# Substitutions in a minibinder against a four helix bundle protein

The target is a four helix bundle protein from Bacteria candidate phyla.

Target sequence: MRIKTFQDIYTWKKGYKLTLKIYEATKNFPKSEAFGLKSQLRRAAVSCISNIAEGFKRLGAKDSLHFYNYSQASLEEIKCQAMPARDLNYFDQPNWEAIEQLADEAGKTLHGWIKSQKYL

Starting binder sequence: MSSSSLSSSNLSPEEQRKELKEFKKEIKEQEKKAIKLSDDPKEVKTLKSVFKAFVKIVDEALEEIDKAQ

Predicted structure:
Amino acid sequence: MRIKTFQDIYTWKKGYKLTLKIYEATKNFPKSEAFGLKSQLRRAAVSCISNIAEGFKRLGAKDSLHFYNYSQASLEEIKCQAMPARDLNYFDQPNWEAIEQLADEAGKTLHGWIKSQKYL
Amino acid sequence: MSSSSLSSSNLSPEEQRKELKEFKKEIKEQEKKAIKLSDDPKEVKTLKSVFKAFVKIVDEALEEIDKAQ
């Protein structure tokens, strides 16, 4: 009932692919960041996919949209925190480019999904 | 008016079922990768909970396809 099409499933696939890339790319961050940027990026990524899953569980469309909007906020947090990590050279260039691309794709997919839910 | 942005999936129920089963296997494989990359037991517990929630969502979607047939 809450998942009506295969495209709903693809929406949160993008989120967890980003999450896995963040875990991989932050693995070798300095120890000084263990409770800083490394922890913050990983927490924001998990929050994004957790809120998508919560939105799928909710019965009302407005309840679901509330959680999807929280996912967008977490995604913006990932983008905002990834920039200092890039500027401090904690990401190599391929990892930064992959994170940027995956975050953009997840954002566009989530935005499109939210929009389709408002105009049923 | 016949021109429109068309709806949802073009996949048959059988094709959707196959894709969901493959996705379920992918979720479990990627959970193992994420856990291997984590160096904190608290993170491992959180990752297991999140991936378990995704598996449950996929199982519910499979049930809905079976009921619609």

All structures and binding effects described here are computed predictions rather than measurements.

1. How would you characterise the binding outcome of F23I with K42A? Predicted binding is about unchanged. The substitutions trade an aromatic ring for a branched side chain in the binder's first helix and remove a positive charge from its second. Neither this variant nor the starting binder can be placed reliably on the target, so there are no contacts to compare. The starting sequence remains the working design.

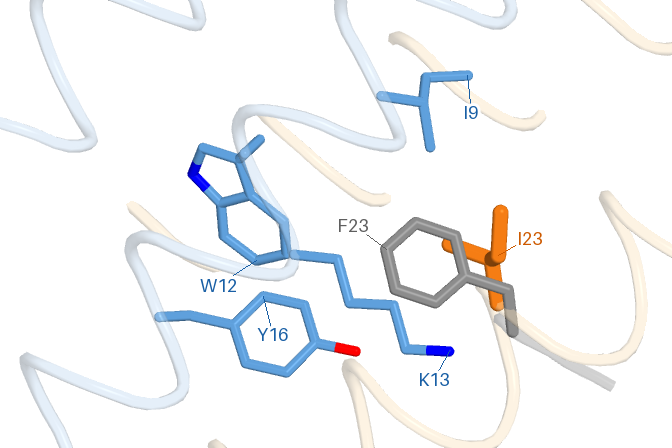
Binder substitution F23I beside target Ile9, Trp12, Lys13 and Tyr16, with the old side chain gray, the new one orange and target residues blue. Here and below, any dashes link polar atoms that lie close in one sampled model; the description keeps to bonds found in a majority of the models.

2. Is the variant with S3L and I57L predicted to strengthen or weaken binding? It is predicted to strengthen it, and becomes the working design. The binder now takes a definite position, with Leu57 in its second helix resting against target Arg2, Ile3 and Phe56. Leu3, in the binder's opening loop, makes no lasting contact. Leucine branches farther from the backbone than isoleucine and may fit this patch better, although the two substitutions are not tested separately.

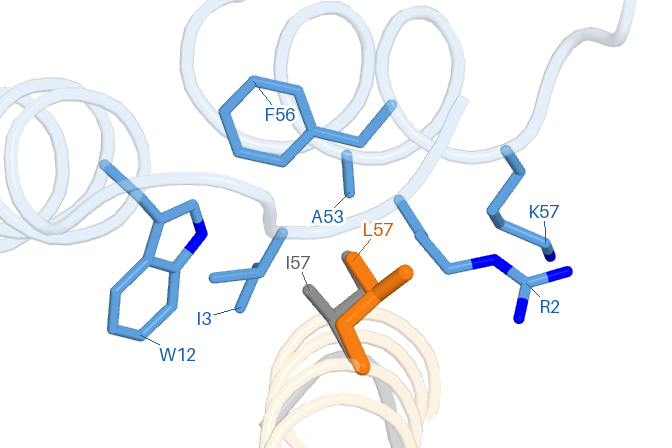
Binder substitution I57L among target Arg2, Ile3, Trp12 and Phe56.

3. How would you summarise the binding consequence of L11Y, E26S and I27S? Predicted binding is greatly reduced. In the working design, loop residue Leu11 touches target Phe6. In the binder's first helix, Ile27 meets target Trp12, while Glu26 forms a salt bridge with target Lys13 and a hydrogen bond with target Tyr16. The variant has no dependable placement. Two small serines probably sacrifice both charge pairing and nonpolar contact, though the bulkier Tyr11 may also contribute.

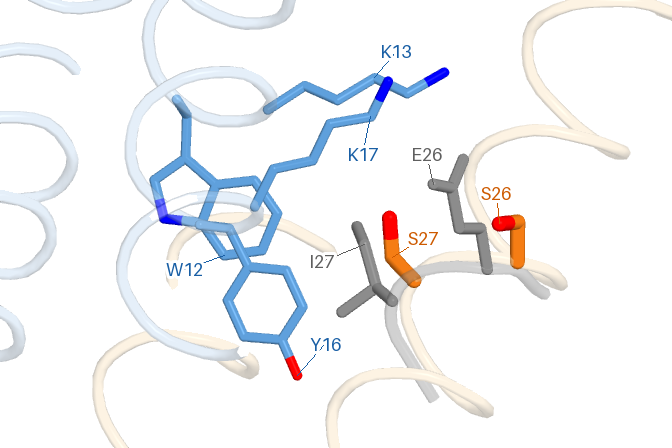
Binder substitutions E26S and I27S near target Trp12, Lys13, Tyr16 and Lys17.

4. What is the binding outcome of K33Y with A34E? Modelled binding is impaired. Before these first-helix changes, binder Lys33 lies against target Leu20, and binder Ala34 just grazes target Leu20 and Tyr23. Afterwards the binder's position is uncertain. A charged glutamate may be poorly suited to this largely nonpolar patch, but its effect cannot be separated from that of the new tyrosine.

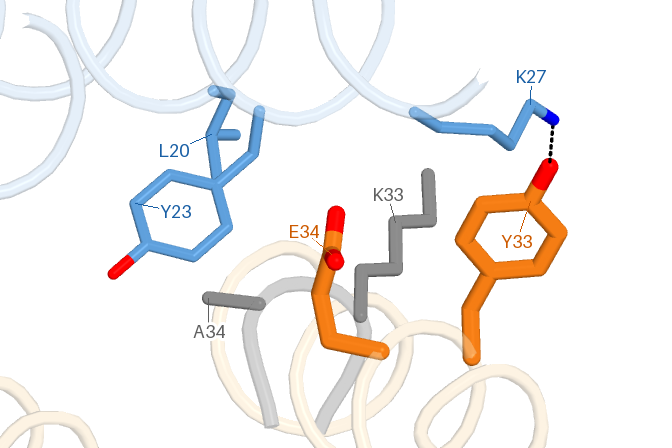
Binder substitutions K33Y and A34E beside target Leu20, Tyr23 and Lys27.

5. Should E26D, F54Q and A61L together strengthen or weaken binding? They are predicted to weaken it, leaving no reliable bound arrangement. In the working design's second helix, Phe54 nestles among target Trp12, Ile52, Ala53 and Phe56, and Ala61 meets target Ile3. Glutamine brings a polar group to that hydrophobic cluster, leucine needs more room than alanine, and the shorter binder Asp26 may struggle to reach target Lys13. Any of these could account for the loss.

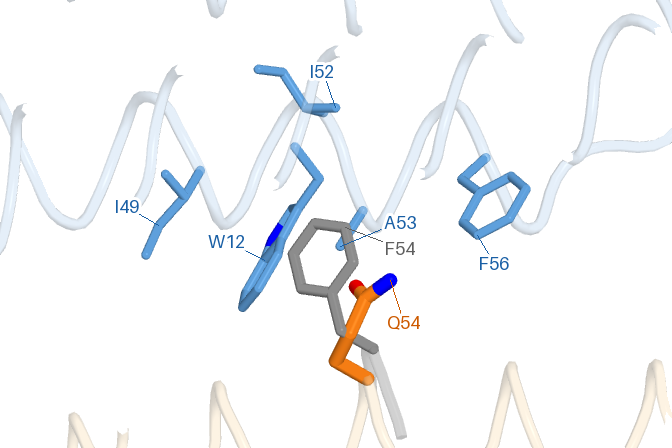
Binder substitution F54Q among target Trp12, Ile49, Ile52, Ala53 and Phe56.

6. What is the consequence for binding of V50L with F54L? Predicted binding is sharply reduced. Binder Val50, in the second helix, ordinarily contacts target Ile49 and Ser50, one turn away from binder Phe54 and its hydrophobic partners. Both replacements are nonpolar, yet the variant cannot be docked with confidence. This suggests that shape matters as well as hydrophobicity at one or both positions.

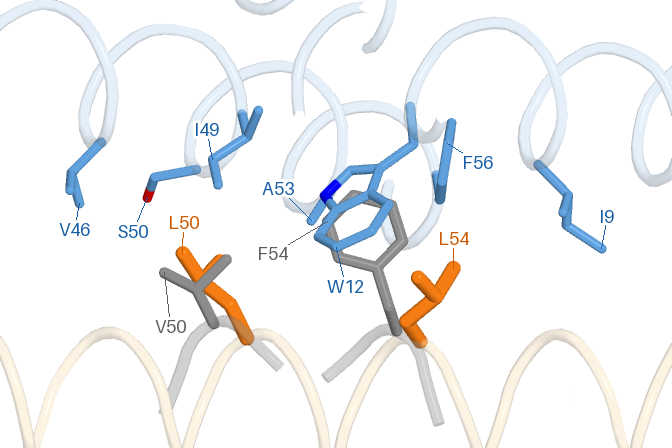
Binder substitutions V50L and F54L near target Trp12, Ile49, Ser50 and Phe56.

7. How would you characterise the effect of L6A with E26Q? Computed binding is severely impaired, and the binder loses its definite placement. Leu6, in the binder's opening loop, has no persistent target contact to give up. Glutamine resembles binder Glu26 in size but lacks the charge for a salt bridge with target Lys13. That is a plausible cause, although an indirect effect of L6A cannot be excluded.

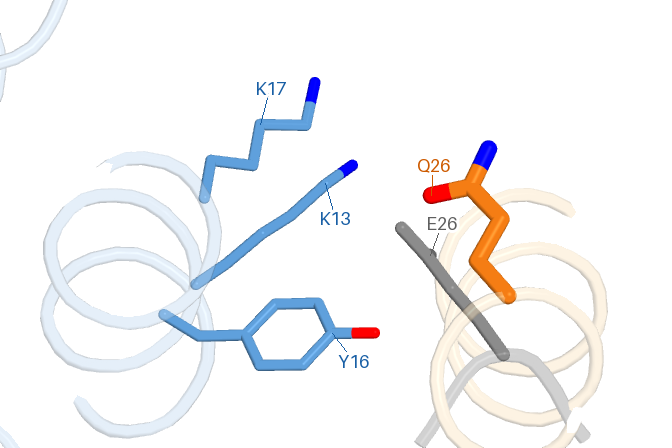
Binder substitution E26Q beside target Lys13, Tyr16 and Lys17.

8. Is the variant with F54R and E64Y expected to strengthen or weaken binding? It is expected to weaken it greatly, and no trustworthy complex emerges. Arginine puts a charge where binder Phe54 meets the hydrophobic cluster around target Trp12. Farther along the second helix, tyrosine removes the negative charge that pairs binder Glu64 with target Arg2. Both look chemically mismatched, but their shares of the loss are unknown.

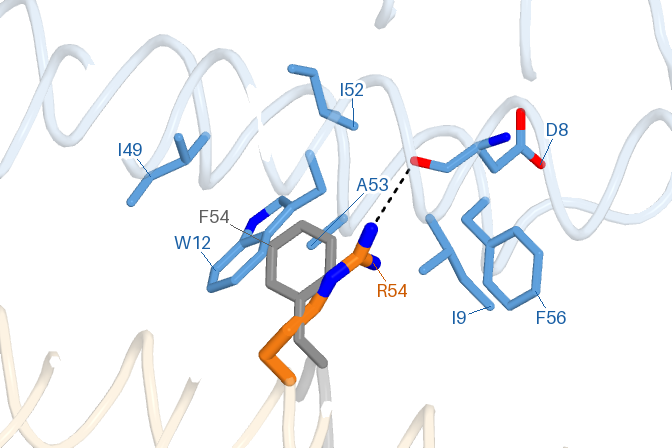
Binder substitution F54R among target Asp8, Trp12, Ile49, Ile52 and Phe56.

9. How would you summarise the effect of E64H alone? Predicted binding is reduced, and the binder's placement becomes uncertain. Histidine is mostly uncharged at neutral pH, so it is a poor stand-in for binder Glu64 in the salt bridge with target Arg2. Because this is the only substitution, the result suggests that an acidic side chain is useful at this end of the second helix.

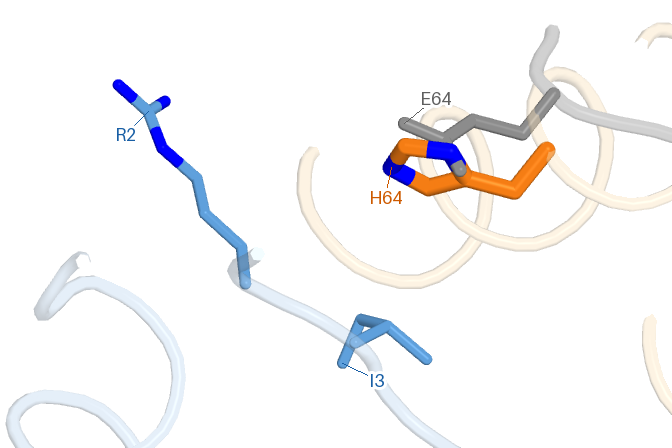
Binder substitution E64H beside target Arg2 and Ile3.

10. What is the binding outcome of S2D? Modelled binding is essentially unchanged, and the substitution is not kept. Neither serine nor aspartate at this position in the binder's opening loop holds a contact with the target. Elsewhere, the salt bridge between binder Glu43 and target Arg42 disappears, which suggests that this particular pairing is dispensable here.

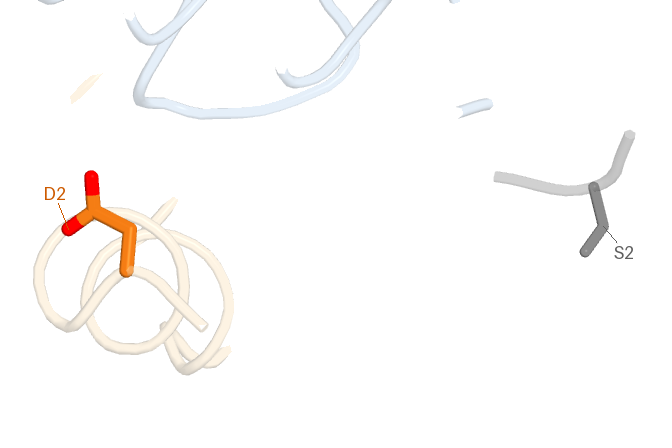
Binder substitution S2D, with the old binder laid onto the new pose and no target residue near enough to draw.

11. Is Q16T predicted to strengthen or weaken binding? It is predicted to weaken it. Gln16, in the binder's first helix, lies against target Phe6, whereas the threonine variant finds no reliable position. Threonine is shorter and branches next to the backbone, so it may reach the ring less well or make the helix less stable.

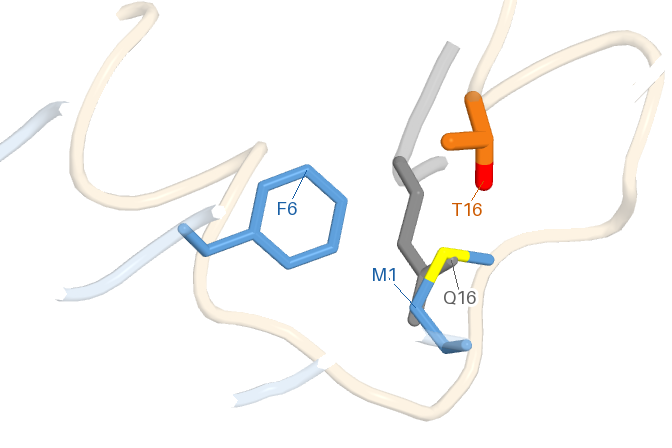
Binder substitution Q16T near target Met1 and Phe6.

12. What is the consequence for binding of S5D, L6P and Q30T? Predicted binding is greatly enhanced, and all three enter the working design. In the binder's loop, Asp5 brushes target Thr5, while position 6 still has no stable contact. In its first helix, Thr30 touches target Tyr16 and Leu20, just as Gln30 does. Elsewhere, binder Ile27, Thr46 and Phe51 gain contacts with target Tyr16, Val46 and Ile49, respectively, although binder Glu26 loses its hydrogen bond to target Tyr16. The smaller threonine may let both helices settle closer, but no single substitution can be credited.

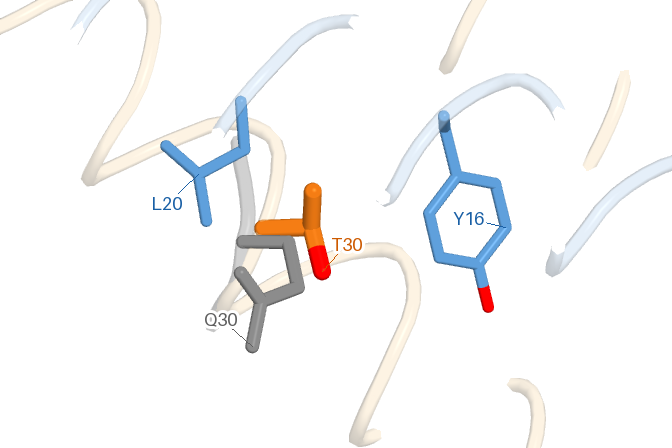
Binder substitution Q30T beside target Tyr16 and Leu20.

13. How would you characterise the binding outcome of A34I? Computed binding is improved, and Ile34 joins the working design. Where alanine scarcely reaches target Leu20 and Tyr23, isoleucine presses against both and adds target Thr19. The larger nonpolar side chain appears to fill spare room, outweighing the loss of binder Phe23's contacts with target Trp12 and Tyr16. A nonpolar preference here also fits the earlier variant containing A34E.

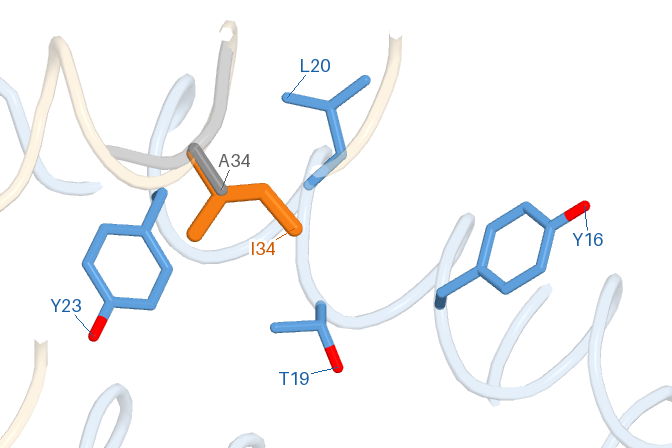
Binder substitution A34I among target Tyr16, Thr19, Leu20 and Tyr23.

14. Should S8W, L37I and E43F together strengthen or weaken binding? They are predicted to weaken it greatly, leaving the bound position unresolved. Leu37, in the binder's first helix, ordinarily contacts target Tyr23, Glu24 and Lys27, and its backbone forms a hydrogen bond with target Arg42. Isoleucine may disturb that fit. In the second helix, phenylalanine cannot reproduce binder Glu43's hydrogen bond to target Tyr23. Binder Ser8 has no regular target partner, though a bulky tryptophan in that loop could also matter.

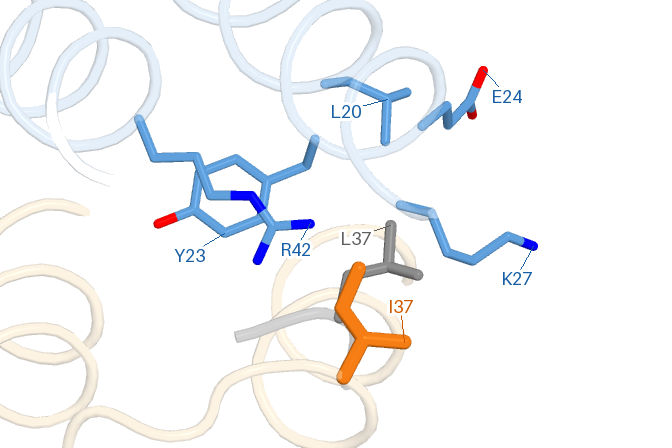
Binder substitution L37I near target Tyr23, Glu24, Lys27 and Arg42.

15. How would you summarise the effect of S2D on the present working design? Predicted binding is practically unaltered. Position 2 in the binder's loop again makes no lasting target contact with either side chain, so the added charge apparently has nothing to pair with. The working design keeps its serine.

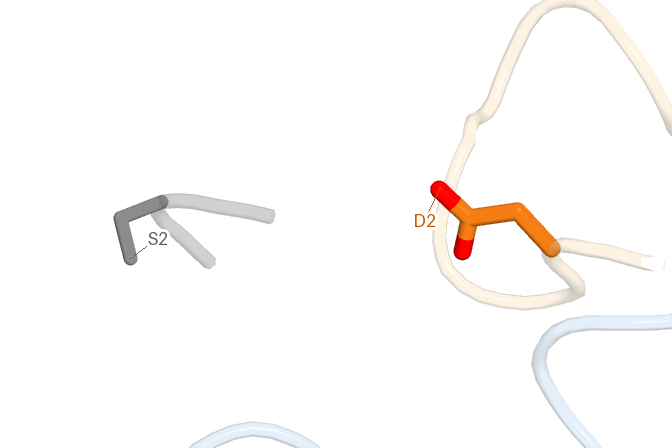
Binder substitution S2D, with the previous binder superimposed on the new pose and no target residue within drawing range.

16. What is the binding outcome of V50L alone? Modelled binding is impaired. Like valine, binder Leu50 touches target Ile49 and Ser50, but binder Thr46 loses contact with target Val46, and binder Phe54 with target Tyr16. Binder Phe23 and Leu57 regain target Trp12 and Ile3, respectively, without making up the difference. The longer side chain may prop this part of the second helix away from the target.

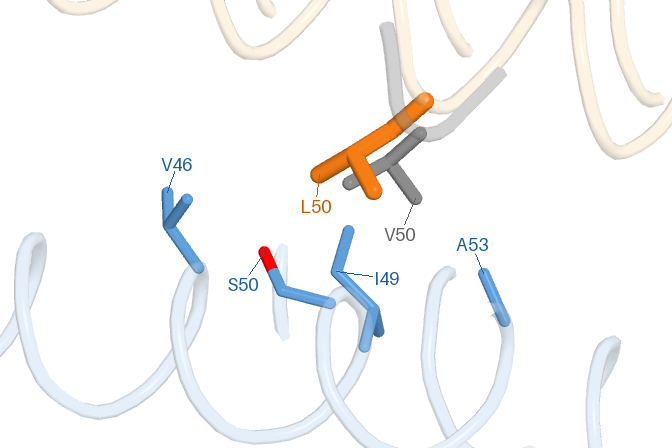
Binder substitution V50L beside target Val46, Ile49, Ser50 and Ala53.

17. Is V50Y predicted to strengthen or weaken binding? It is predicted to weaken it greatly. Binder Tyr50 keeps the contact with target Ser50 but gives up target Ile49. Binder Thr46, Phe51 and Phe54 also part from target Val46, Ile49 and Tyr16, respectively. Together with the leucine result, this suggests a tight space where added bulk increasingly disrupts neighbouring contacts.

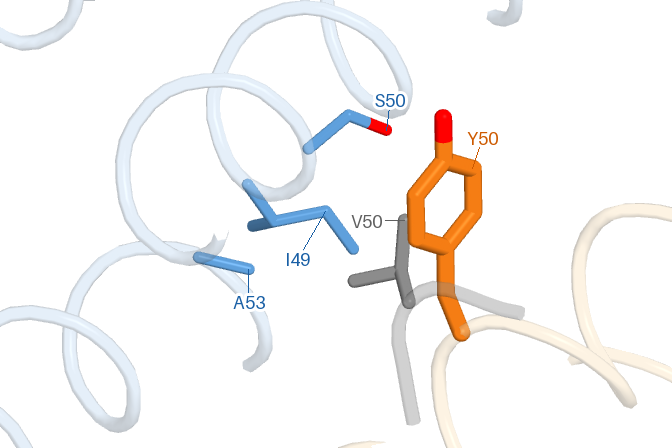
Binder substitution V50Y beside target Ile49, Ser50 and Ala53.

The best design overall is variant 13, which carries S3L, S5D, L6P, Q30T, A34I and I57L. It is predicted to bind far better than the starting sequence, and its interface is modelled with confidence.

Final binder sequence: MSLSDPSSSNLSPEEQRKELKEFKKEIKETEKKIIKLSDDPKEVKTLKSVFKAFVKLVDEALEEIDKAQ

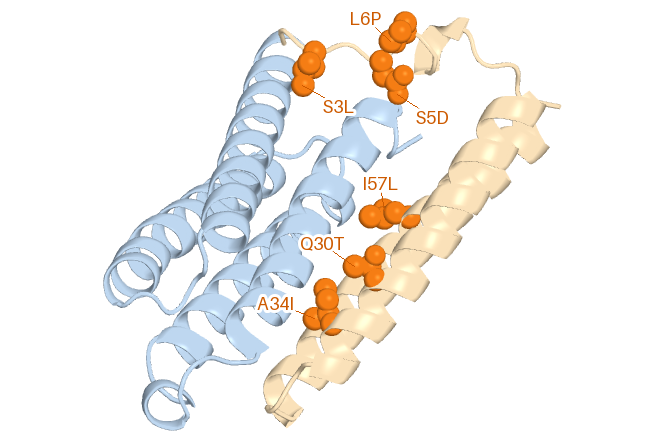
The whole final complex, with the target pale blue, the binder pale orange and side chains that differ from the start shown as orange spheres.

The predictions favor a binder that lays a closely fitted nonpolar face across this target, with acidic residues around it. On the first helix, Phe23, Ile27, Thr30, Ile34 and Leu37 follow the target surface from Phe6 to Lys27. Position 34 gives the clearest lesson, with isoleucine preferred to alanine. Binder Leu11, Gln16, Glu19 and Leu20 gather around target Phe6, and glutamine fares better than threonine at position 16.

On the second helix, the predictions favor compact Val50 against target Ile49 and Ser50, aromatic Phe54 against target Trp12, Tyr16, Ile52 and Ala53, and Leu57 beside target Arg2 and Trp12. Among the binder's acidic residues, Glu26 pairs with target Lys13 and Lys17, while the untested Asp39 pairs with target Lys38 and Arg42. Glutamate is preferred to histidine at binder position 64, although in the final model it forms a hydrogen bond with the backbone of target Met1, leaving binder Glu60 to pair with target Arg2.

Support for binder positions 26, 27, 30, 37, 54 and 57 is less direct, because it comes from combined substitutions. With that caution, the predictions favor keeping Glu26 and Phe54, avoiding charge at position 34 and serine at position 27, and resisting extra bulk at position 50.